# Mutations in a minibinder against a staphylococcal TIGR01741 family protein

The target is a TIGR01741 family protein from Staphylococcus, and the binder is a 66-residue minibinder.

Target sequence: MTFEEKLSQMYNKIASEISGMIPVEWEQVFTIAYVTDQAGEVIFNYTKPGSDELNYYSDIPKDCNVSKDIFKNSWYKVYRMFEELRETFKEEELEPWTSCEFDFTRDGKLNVSFDYIDWVNSEFG

Starting binder sequence: MEEIEERYVVIVAPDEEELIRALSALYGIEPEQVREIDKEGDEVEYLVEKDGEKTVWAVYIKKEAQ

Co-folded model of the target and the binder:
């Protein structure tokens, strides 16, 4: 299996898991994952069909009547998938990214891009 | 109308010191402001769970617009 084929499989698993966290009709999902050796966060927003309004991922428990325990466990599973994606880069001796933009649509379009800014040890602002 | 956005975030960090550091880095606020926001927010909720060596935190934070 080539590196590109492995990435494609991992991308499909990530998109599937994120979409599974959204228990309502959606059209677009915009995701950013921040991952380092010490800490990380995954943020995603989604739109509903026919609307440009962004719905924030962590509002899902309140908005969609999902228990916080179920939400947290699903979120952590997604986070671990991005962590594994970053580990795959390290295993290929590629520079490990620090953030990943992961955007996809209901009809299967996917855009993935990586950034290498050291957000933990740099000045944000 | 300087709206304070309240955000519920889930984040991985090994301990509270690193949690505060990561929150500060990601949201562009000083560590002392993170602690003040947490301290002033009666609705701050820490949901802490370990999965092996990983600690998952669920935190409410408030961020003032500049």
């Amino acid at each position: 299996m080539t590196f590109e084929e492995k990435l494609s499989q991992m991308y499909n698993k990530i998109a599937s898991e994120i979409s599974g966290m959204i228990p309502v009709e959606w059209e677009q999902v915009f995701t950013i994952a921040y991952v380092t050796d010490q800490a990380g966060e995954v943020i995603f927003n989604y739109t509903k069909p026919g609307s440009d309004e962004l719905n924030y991922y962590s509002d899902i428990p309140k908005d969609c009547n999902v228990s916080k325990d179920i939400f947290k466990n699903s979120w952590y599973k997604v986070y671990r998938m991005f962590e594994e994606l970053r580990e795959t880069f390290k295993e290929e001796e590629l520079e490990p990214w620090t953030s990943c933009e992961f955007d996809f649509t209901r009809d299967g379009k996917l855009n993935v891009s990586f950034d290498y800014i050291d957000w933990v040890n740099s000045e944000f602002g | 109308m300087e709206e304070i956005e309240e955000r519920y975030v889930v984040i991985v960090a090994p301990d509270e010191e690193e949690l505060i550091r990561a929150l500060s880095a990601l949201y562009g606020i000083e560590p002392e402001q993170v602690r003040e926001i947490d301290k002033e927010g009666d609705e701050v909720e820490y949901l802490v769970e370990k999965d092996g060596e990983k600690t998952v935190w669920a935190v409410y934070i408030k961020k003032e617009a500049q």

Nothing here was measured in a laboratory: the structures are computed, and each effect was called from how a structure prediction model scored the interface.

Trial 1. The starting binder was the first working design, and it took three mutations together: proline 14 to valine, glutamate 18 to isoleucine and tryptophan 57 to phenylalanine. Pro14, in a loop, and Glu18, on the first helix, each made only slight contact with the target's Gln38. Trp57, on the fourth strand, had no steady contact. The sequence containing all three mutations was predicted to bind the target more tightly, and it became the working design. Val14 now paired backbone to backbone with the target's Gln38, and Ile18 lay against Gln38 and Val120. Phe57 still touched nothing steadily. The apolar Ile18 probably suited Val120 better than a charged glutamate, but the binder also shifted its pose, and the three effects cannot be separated.

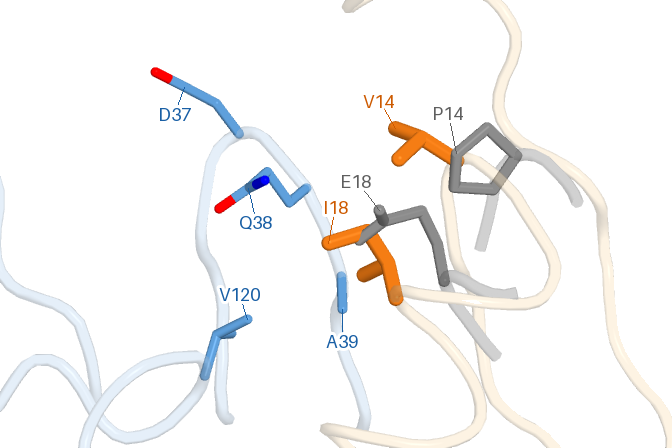
Proline 14 to valine and glutamate 18 to isoleucine, near the target's Gln38 and Val120; the old side chains are gray, the new ones orange and the target's residues blue. Dashes in these pictures mark polar contacts in a single prediction; the description keeps to bonds found in a majority of the models.

Trial 2. Three mutations were made in and just after the first strand: valine 10 to arginine, alanine 13 to lysine and valine 14 to threonine. Val10 rested against the target's Phe71, Lys72 and Trp75. Ala13 lightly touched Gln38 and Ala39, and Val14 held its backbone pairing with Gln38. Where these three mutations were made, this binder's predicted affinity slipped badly, and the working design stayed as it was. The model gave no reliable placement for the variant, so no new contacts can be described. A likely contributor is arginine's charge, poorly matched to the aromatic faces of Phe71 and Trp75.

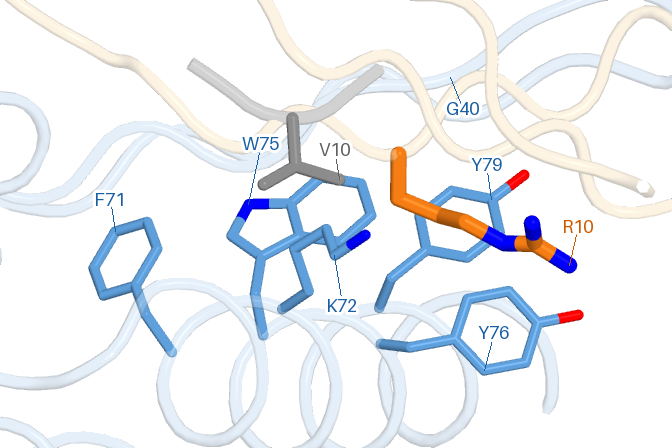
Valine 10 to arginine, laid onto the earlier design's pose, beside the target's Phe71, Lys72 and Trp75.

Trial 3. The mutation was arginine 7 to leucine, on the first strand. Arg7 formed a salt bridge with the target's Asp59 and lay against it. Leucine 7 on the target: a probable wash, by the model's estimate, and the working design was kept. Leu7 only grazed Ser58, and the salt bridge was gone. The charge pair with Asp59 therefore seems to add little to the predicted binding.

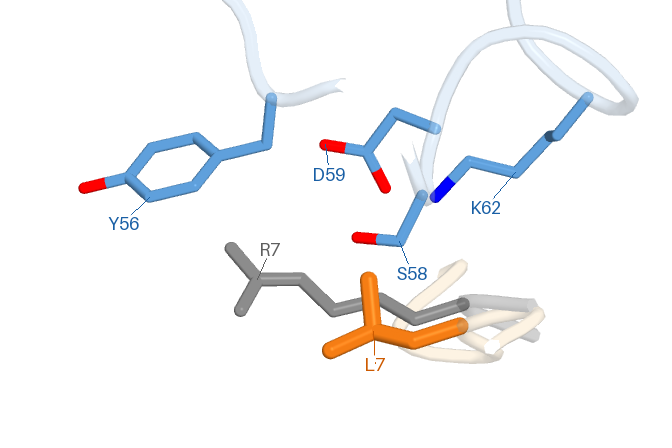
Arginine 7 to leucine, near the target's Ser58 and Asp59.

Trial 4. The mutation was alanine 25 to leucine, on the first helix, where Ala25 made slight contact with the target's Trp119. Following it, the complex with the target was predicted to be equally stable, and the working design did not change. Leu25 reached Val120 and Phe124, while the neighboring Leu26 lost its contact with Trp119. The new apolar contact may simply have offset the lost one.

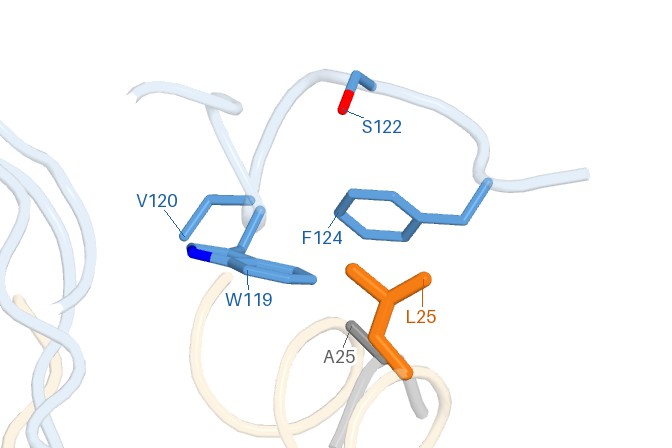
Alanine 25 to leucine, near the target's Trp119, Val120 and Phe124.

Trial 5. Position 7 was tried again, this time as arginine 7 to glutamine, with the same salt bridge to the target's Asp59 at stake. The sequence containing glutamine 7 was predicted to bind the target with unchanged tightness, so the working design stood. Gln7 made a hydrogen bond to Ser58 and lay against Ser58 and Asp59. As with leucine, losing the positive charge cost nothing visible, which suggests that this position is tolerant.

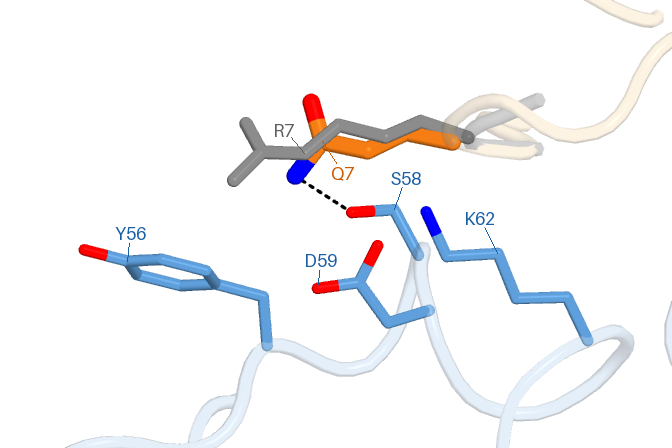
Arginine 7 to glutamine, near the target's Ser58 and Asp59.

Trial 6. Three mutations came together: valine 12 to tyrosine on the first strand, arginine 21 to leucine on the first helix and alanine 58 to lysine on the fourth strand. Val12 paired backbone to backbone with the target's Gly40 and sat against Trp75, Tyr76 and Tyr79. Arg21 hydrogen-bonded to Asn121, and Ala58 lay against Lys72. Where these mutations were made, this binder's predicted affinity slipped by a large margin, and the variant was dropped. Its placement on the target was not reliable. Tyrosine may be too bulky for valine's place among three aromatic residues, though the other two mutations could share the blame.

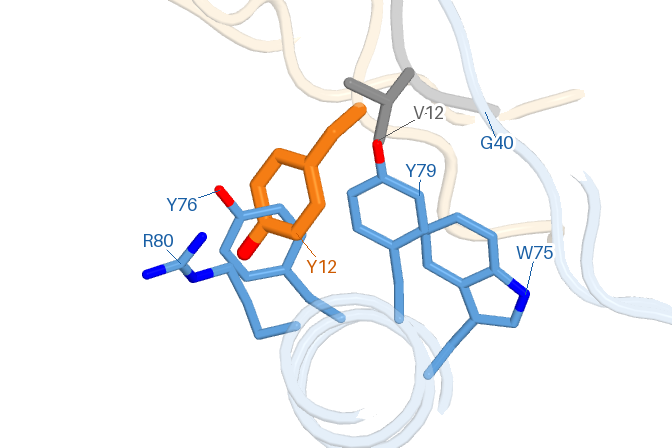
Valine 12 to tyrosine, laid onto the earlier design's pose, beside the target's Gly40, Trp75, Tyr76 and Tyr79.

Trial 7. The single mutation was leucine 26 to tyrosine, on the first helix. Leu26 lay against the target's Tyr34, Glu41 and Trp119. Tyrosine 26 on the target: a probable impairment, and a large one, in the model's view. The working design was retained. The model could not place this variant dependably either. Because the mutation was made alone, the predicted loss belongs to it; tyrosine's larger, more polar side chain probably does not fit where leucine did.

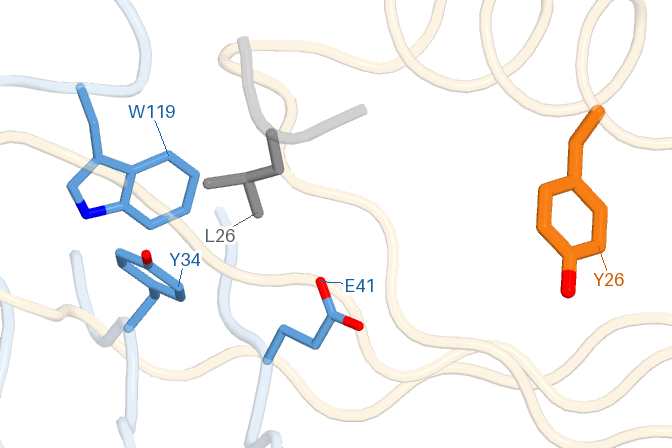
Leucine 26 to tyrosine, laid onto the earlier design's pose, beside the target's Tyr34, Glu41 and Trp119.

Trial 8. The mutation was alanine 65 to serine, in a loop near the binder's end, where Ala65 had no steady contact with the target. Following it, the complex with the target was predicted to be equally stable, and the working design remained in place. Ser65 made no steady contact either, though Ala25 settled more firmly against Trp119. A small change away from the interface would be expected to matter little.

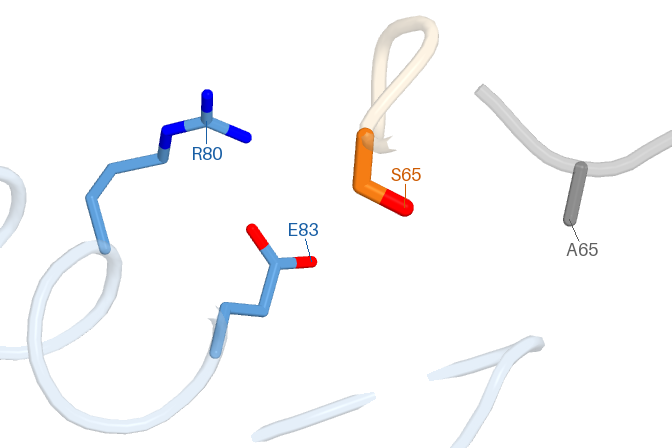
Alanine 65 to serine, with the target's Arg80 and Glu83 the nearest residues drawn.

Trial 9. The mutations were isoleucine 11 to valine and alanine 13 to leucine on the first strand, and tyrosine 27 to tryptophan on the first helix. Ile11 lightly touched the target's Gly40, Glu41 and Trp75, and Ala13 lightly touched Gln38 and Ala39. Tyr27 hydrogen-bonded to Glu41 and lay against it. The sequence containing the three mutations was predicted to bind the target more loosely, and it was not carried forward. Trp27 kept both of Tyr27's interactions, Val11 made only slight contacts and Leu13 none that were steady. Elsewhere, Arg21 lost its hydrogen bond to Asn121 and Tyr8 its contact with Pro61. These losses may contribute, but the contacts do not show which mutation was responsible.

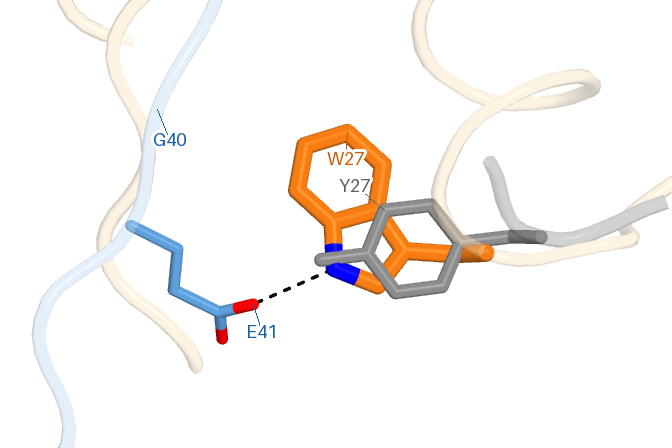
Tyrosine 27 to tryptophan, near the target's Gly40 and Glu41.

Trial 10. Leucine 26 to tyrosine returned, joined by glutamate 43 to threonine on the third strand and alanine 58 to lysine on the fourth. Leu26 had its contacts with the target's Tyr34, Glu41 and Trp119, Glu43 formed a salt bridge with Lys72, and Ala58 lay against Lys72. Where these mutations were made, this binder's predicted affinity slipped heavily, and the working design was unchanged. Again there was no trustworthy pose. Tyrosine 26 had already been predicted to be very costly alone, so it could account for the result; the parts played by Thr43 and Lys58 stay unknown.

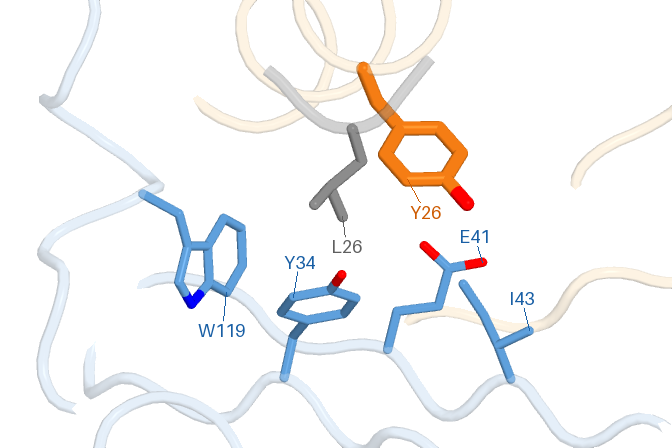
Leucine 26 to tyrosine, laid onto the earlier design's pose, beside the target's Tyr34, Glu41 and Trp119.

Trial 11. The mutation was tyrosine 8 to phenylalanine, on the first strand. Tyr8 paired backbone to backbone with the target's Ser58 and lay against Pro61, Lys68, Phe71 and Lys72. Phenylalanine 8 on the target: a probable wash, according to the prediction, and tyrosine was kept. Phe8 held every one of those contacts. The aromatic ring appears to be what counts here, with the hydroxyl group dispensable.

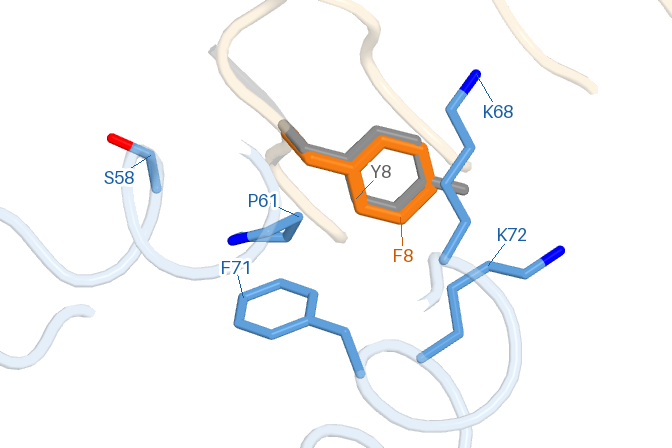
Tyrosine 8 to phenylalanine, near the target's Ser58, Pro61, Lys68, Phe71 and Lys72.

Trial 12. The mutation was tyrosine 60 to isoleucine, on the fourth strand. Tyr60's side chain hydrogen-bonded to the backbone of the target's Lys72 and lay against Tyr76. Following it, the complex with the target was predicted to be more stable, and isoleucine 60 joined the working design. Ile60 kept the contact with Tyr76 but gave up the hydrogen bond. A compact apolar side chain probably suits this spot beside Tyr76 better, even at that price.

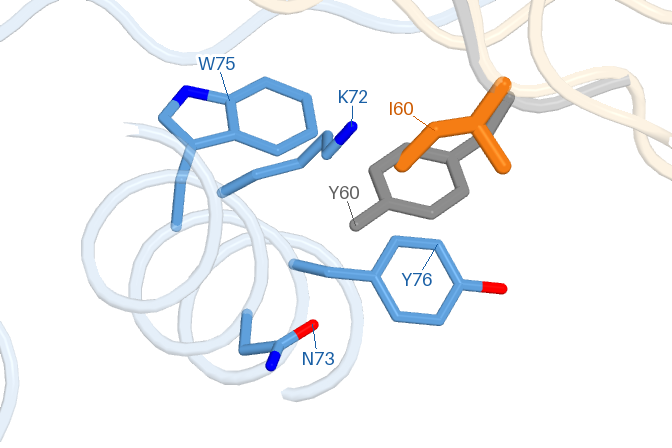
Tyrosine 60 to isoleucine, near the target's Lys72 and Tyr76.

Trial 13. The mutations were glutamate 5 to aspartate in a loop, isoleucine 11 to glutamate on the first strand and the new isoleucine 60 to valine. Glu5 lay against the target's Lys62, with the like-charged Asp63 close by. Ile11 made light contact with Gly40, Glu41 and Trp75, and Ile60 lay against Tyr76. The sequence containing the three mutations was predicted to bind the target more loosely, and isoleucine 60 stayed. Asp5 and Val60 both made weaker contact than the residues they replaced, while Glu11 sat against Glu41. Two negative charges side by side should repel, a plausible part of the loss, though not an isolated one.

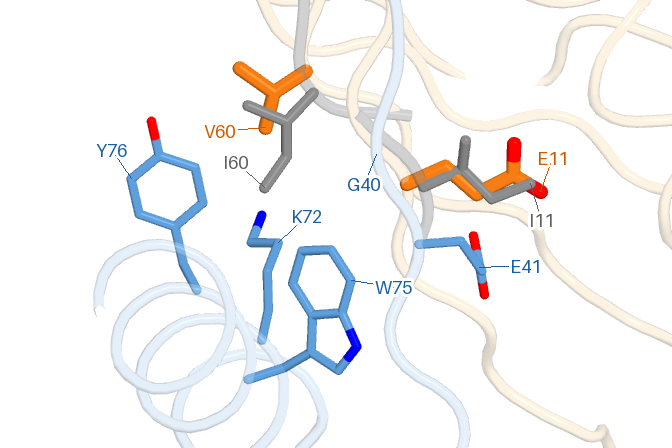
Isoleucine 11 to glutamate and isoleucine 60 to valine, near the target's Glu41 and Tyr76.

Trial 14. The mutation was glutamate 43 to aspartate, on the third strand, where Glu43 lay against the target's Lys72 and formed a salt bridge with it. Where aspartate 43 was made, this binder's predicted affinity was preserved, and the working design kept its glutamate. Asp43 held the salt bridge with less packing around it. The shared negative charge probably explains why the two are interchangeable.

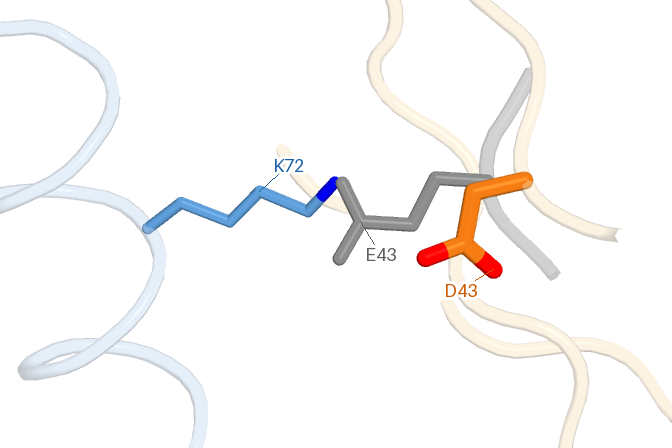
Glutamate 43 to aspartate, near the target's Lys72.

Trial 15. The mutations were serine 24 to proline and leucine 26 to asparagine, both on the first helix, and isoleucine 60 to methionine on the fourth strand. Ser24 had no steady contact. Leu26 lay against the target's Tyr34, Glu41 and Trp119, and Ile60 against Tyr76. The three mutations on the target: a probable impairment, as modelled, so none was adopted. Asn26 barely reached Trp119, Met60 touched both Lys72 and Tyr76, and Pro24 touched nothing steadily. Replacing an apolar leucine with polar asparagine is a likely contributor, but the mutations were not tested apart.

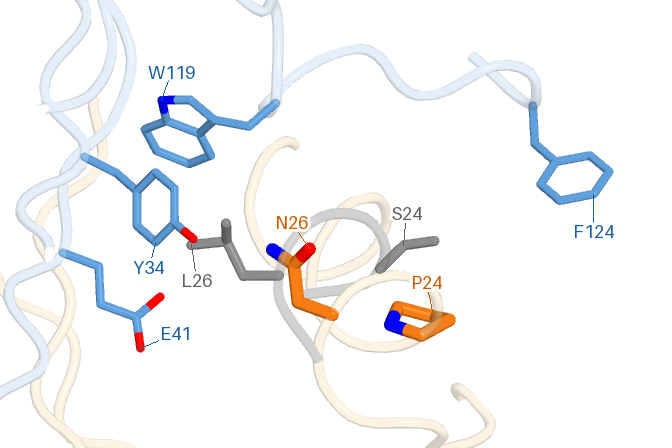
Serine 24 to proline and leucine 26 to asparagine, near the target's Tyr34, Glu41 and Trp119.

Trial 16. The mutations were valine 10 to glutamine on the first strand, with serine 24 to leucine and alanine 25 to methionine on the first helix. Val10 lay against the target's Phe71, Lys72 and Trp75, Ser24 touched nothing steadily, and Ala25 lay against Trp119. Following these mutations, the complex with the target was predicted to be much less stable, and the working design was left alone. Gln10 touched the same three residues as Val10, Leu24 made no steady contact, and Met25 left Trp119 for Ser122 and Phe124. Polar glutamine may suit Phe71 and Trp75 poorly, but the contacts alone do not account for so large a fall.

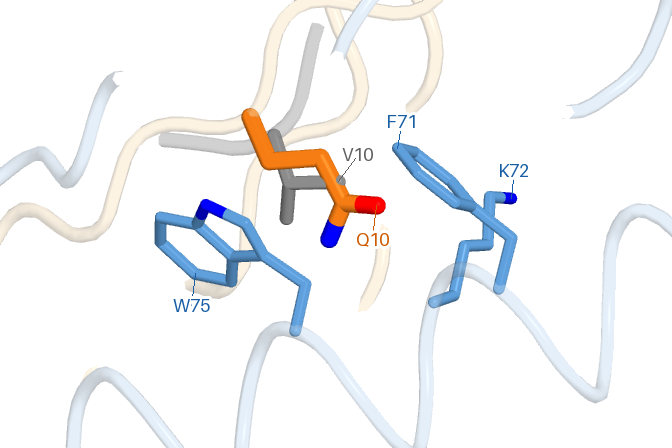
Valine 10 to glutamine, near the target's Phe71, Lys72 and Trp75.

Trial 17. The mutation was isoleucine 20 to phenylalanine, on the first helix, where Ile20 had no steady contact with the target. The sequence containing phenylalanine 20 was predicted to bind the target more tightly, and it became the working design. Phe20 did not touch the target either. Instead, Ile11 and Tyr27 came to rest against Glu41, and Val12 against Gly40. Any benefit would have to be indirect, perhaps through the binder's own packing, which these contacts cannot confirm.

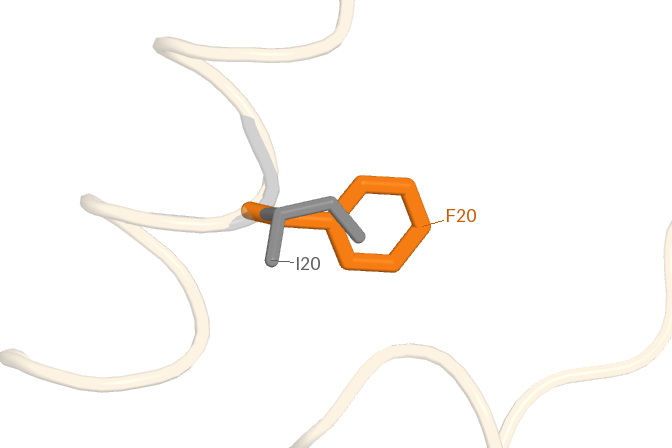
Isoleucine 20 to phenylalanine, with no target residue close enough to be drawn.

Trial 18. The mutations were valine 10 to phenylalanine on the first strand, alanine 25 to valine on the first helix and lysine 62 to isoleucine in a loop. Val10 lay against the target's Phe71, Lys72 and Trp75, and Ala25 against Trp119. The side chain of the binder's Lys62 hydrogen-bonded to the backbone of Thr36 and to Tyr79, and formed a salt bridge with Glu83. Where these mutations were made, this binder's predicted affinity slipped sharply, and the working design was kept. Phe10 held Val10's contacts and added Tyr57, with a hydrogen bond to it from the binder's backbone. Val25 made only light contacts, and Ile62 barely met Tyr76. Isoleucine cannot replace lysine's charge or hydrogen bonds, which probably accounts for part of the loss.

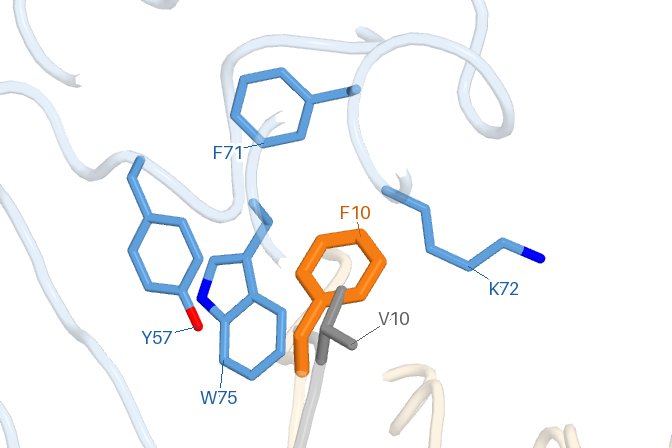
Valine 10 to phenylalanine, near the target's Tyr57, Phe71, Lys72 and Trp75.

Trial 19. The mutation was tyrosine 27 to phenylalanine, on the first helix, where Tyr27 hydrogen-bonded to the target's Glu41 and lay against it. Phenylalanine 27 on the target: a probable wash, as the model saw it, and tyrosine 27 was retained. Phe27 lost the hydrogen bond, kept its contact with Glu41 and added Ile43. The added apolar contact may have made up for the missing bond.

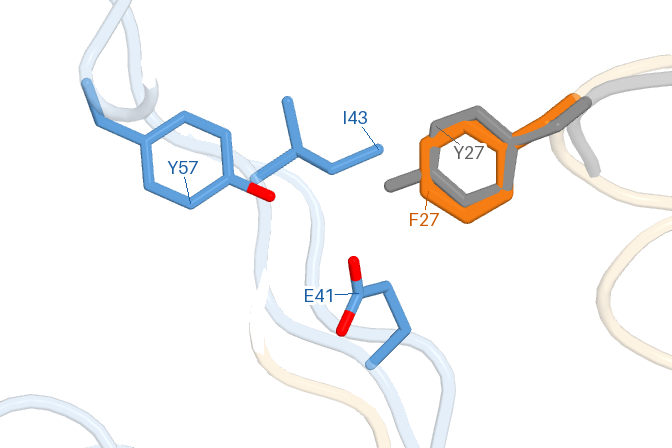
Tyrosine 27 to phenylalanine, near the target's Glu41 and Ile43.

The best design overall was the one reached in trial 17. It carries valine 14, isoleucine 18, phenylalanine 20, phenylalanine 57 and isoleucine 60, and its predicted binding is far stronger than the starting binder's.

Final binder sequence: MEEIEERYVVIVAVDEEILFRALSALYGIEPEQVREIDKEGDEVEYLVEKDGEKTVFAVIIKKEAQ

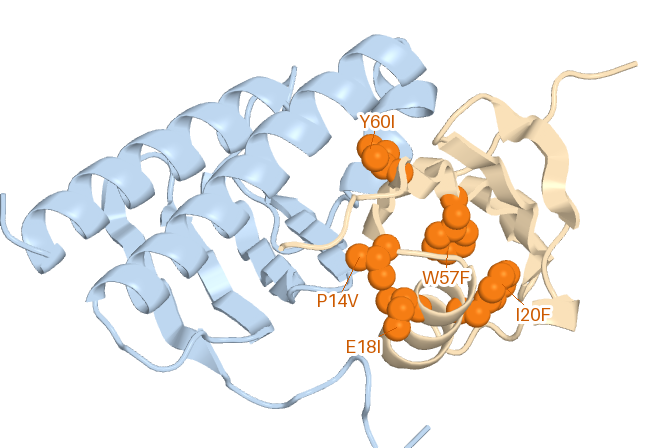
The whole final complex, with the target in pale blue, the binder in pale orange and the side chains that differ from the start as orange spheres.

What this target wants from a binder, as far as the predictions go, is a compact apolar strand against its aromatic helix face. Val10 and Val12 fill that role beside Phe71, Trp75, Tyr76 and Tyr79. Arginine, glutamine and phenylalanine at position 10, and tyrosine at 12, all appeared in variants with large predicted losses, though never alone. Position 60 favors isoleucine over tyrosine next to Tyr76; valine and methionine there came only in weaker combinations.

On the helix, position 26 calls for leucine near Tyr34, Glu41 and Trp119. Tyrosine there was predicted to be very harmful by itself, and asparagine appeared in a weaker group. Positions 8 and 27 accept either tyrosine or phenylalanine, and position 25 accepts alanine or leucine.

Charge matters in places. An acid at position 43 suits the target's Lys72, and aspartate serves as well as glutamate. Lys62 is worth keeping for Glu83, Tyr79 and Thr36, although its loss was tested only alongside other mutations. An acid at position 11, facing Glu41, is best avoided on the same limited evidence. Arg7's salt bridge with Asp59 looks expendable. Finally, phenylalanine 20 is a reminder that a residue touching nothing on the target can still improve the prediction.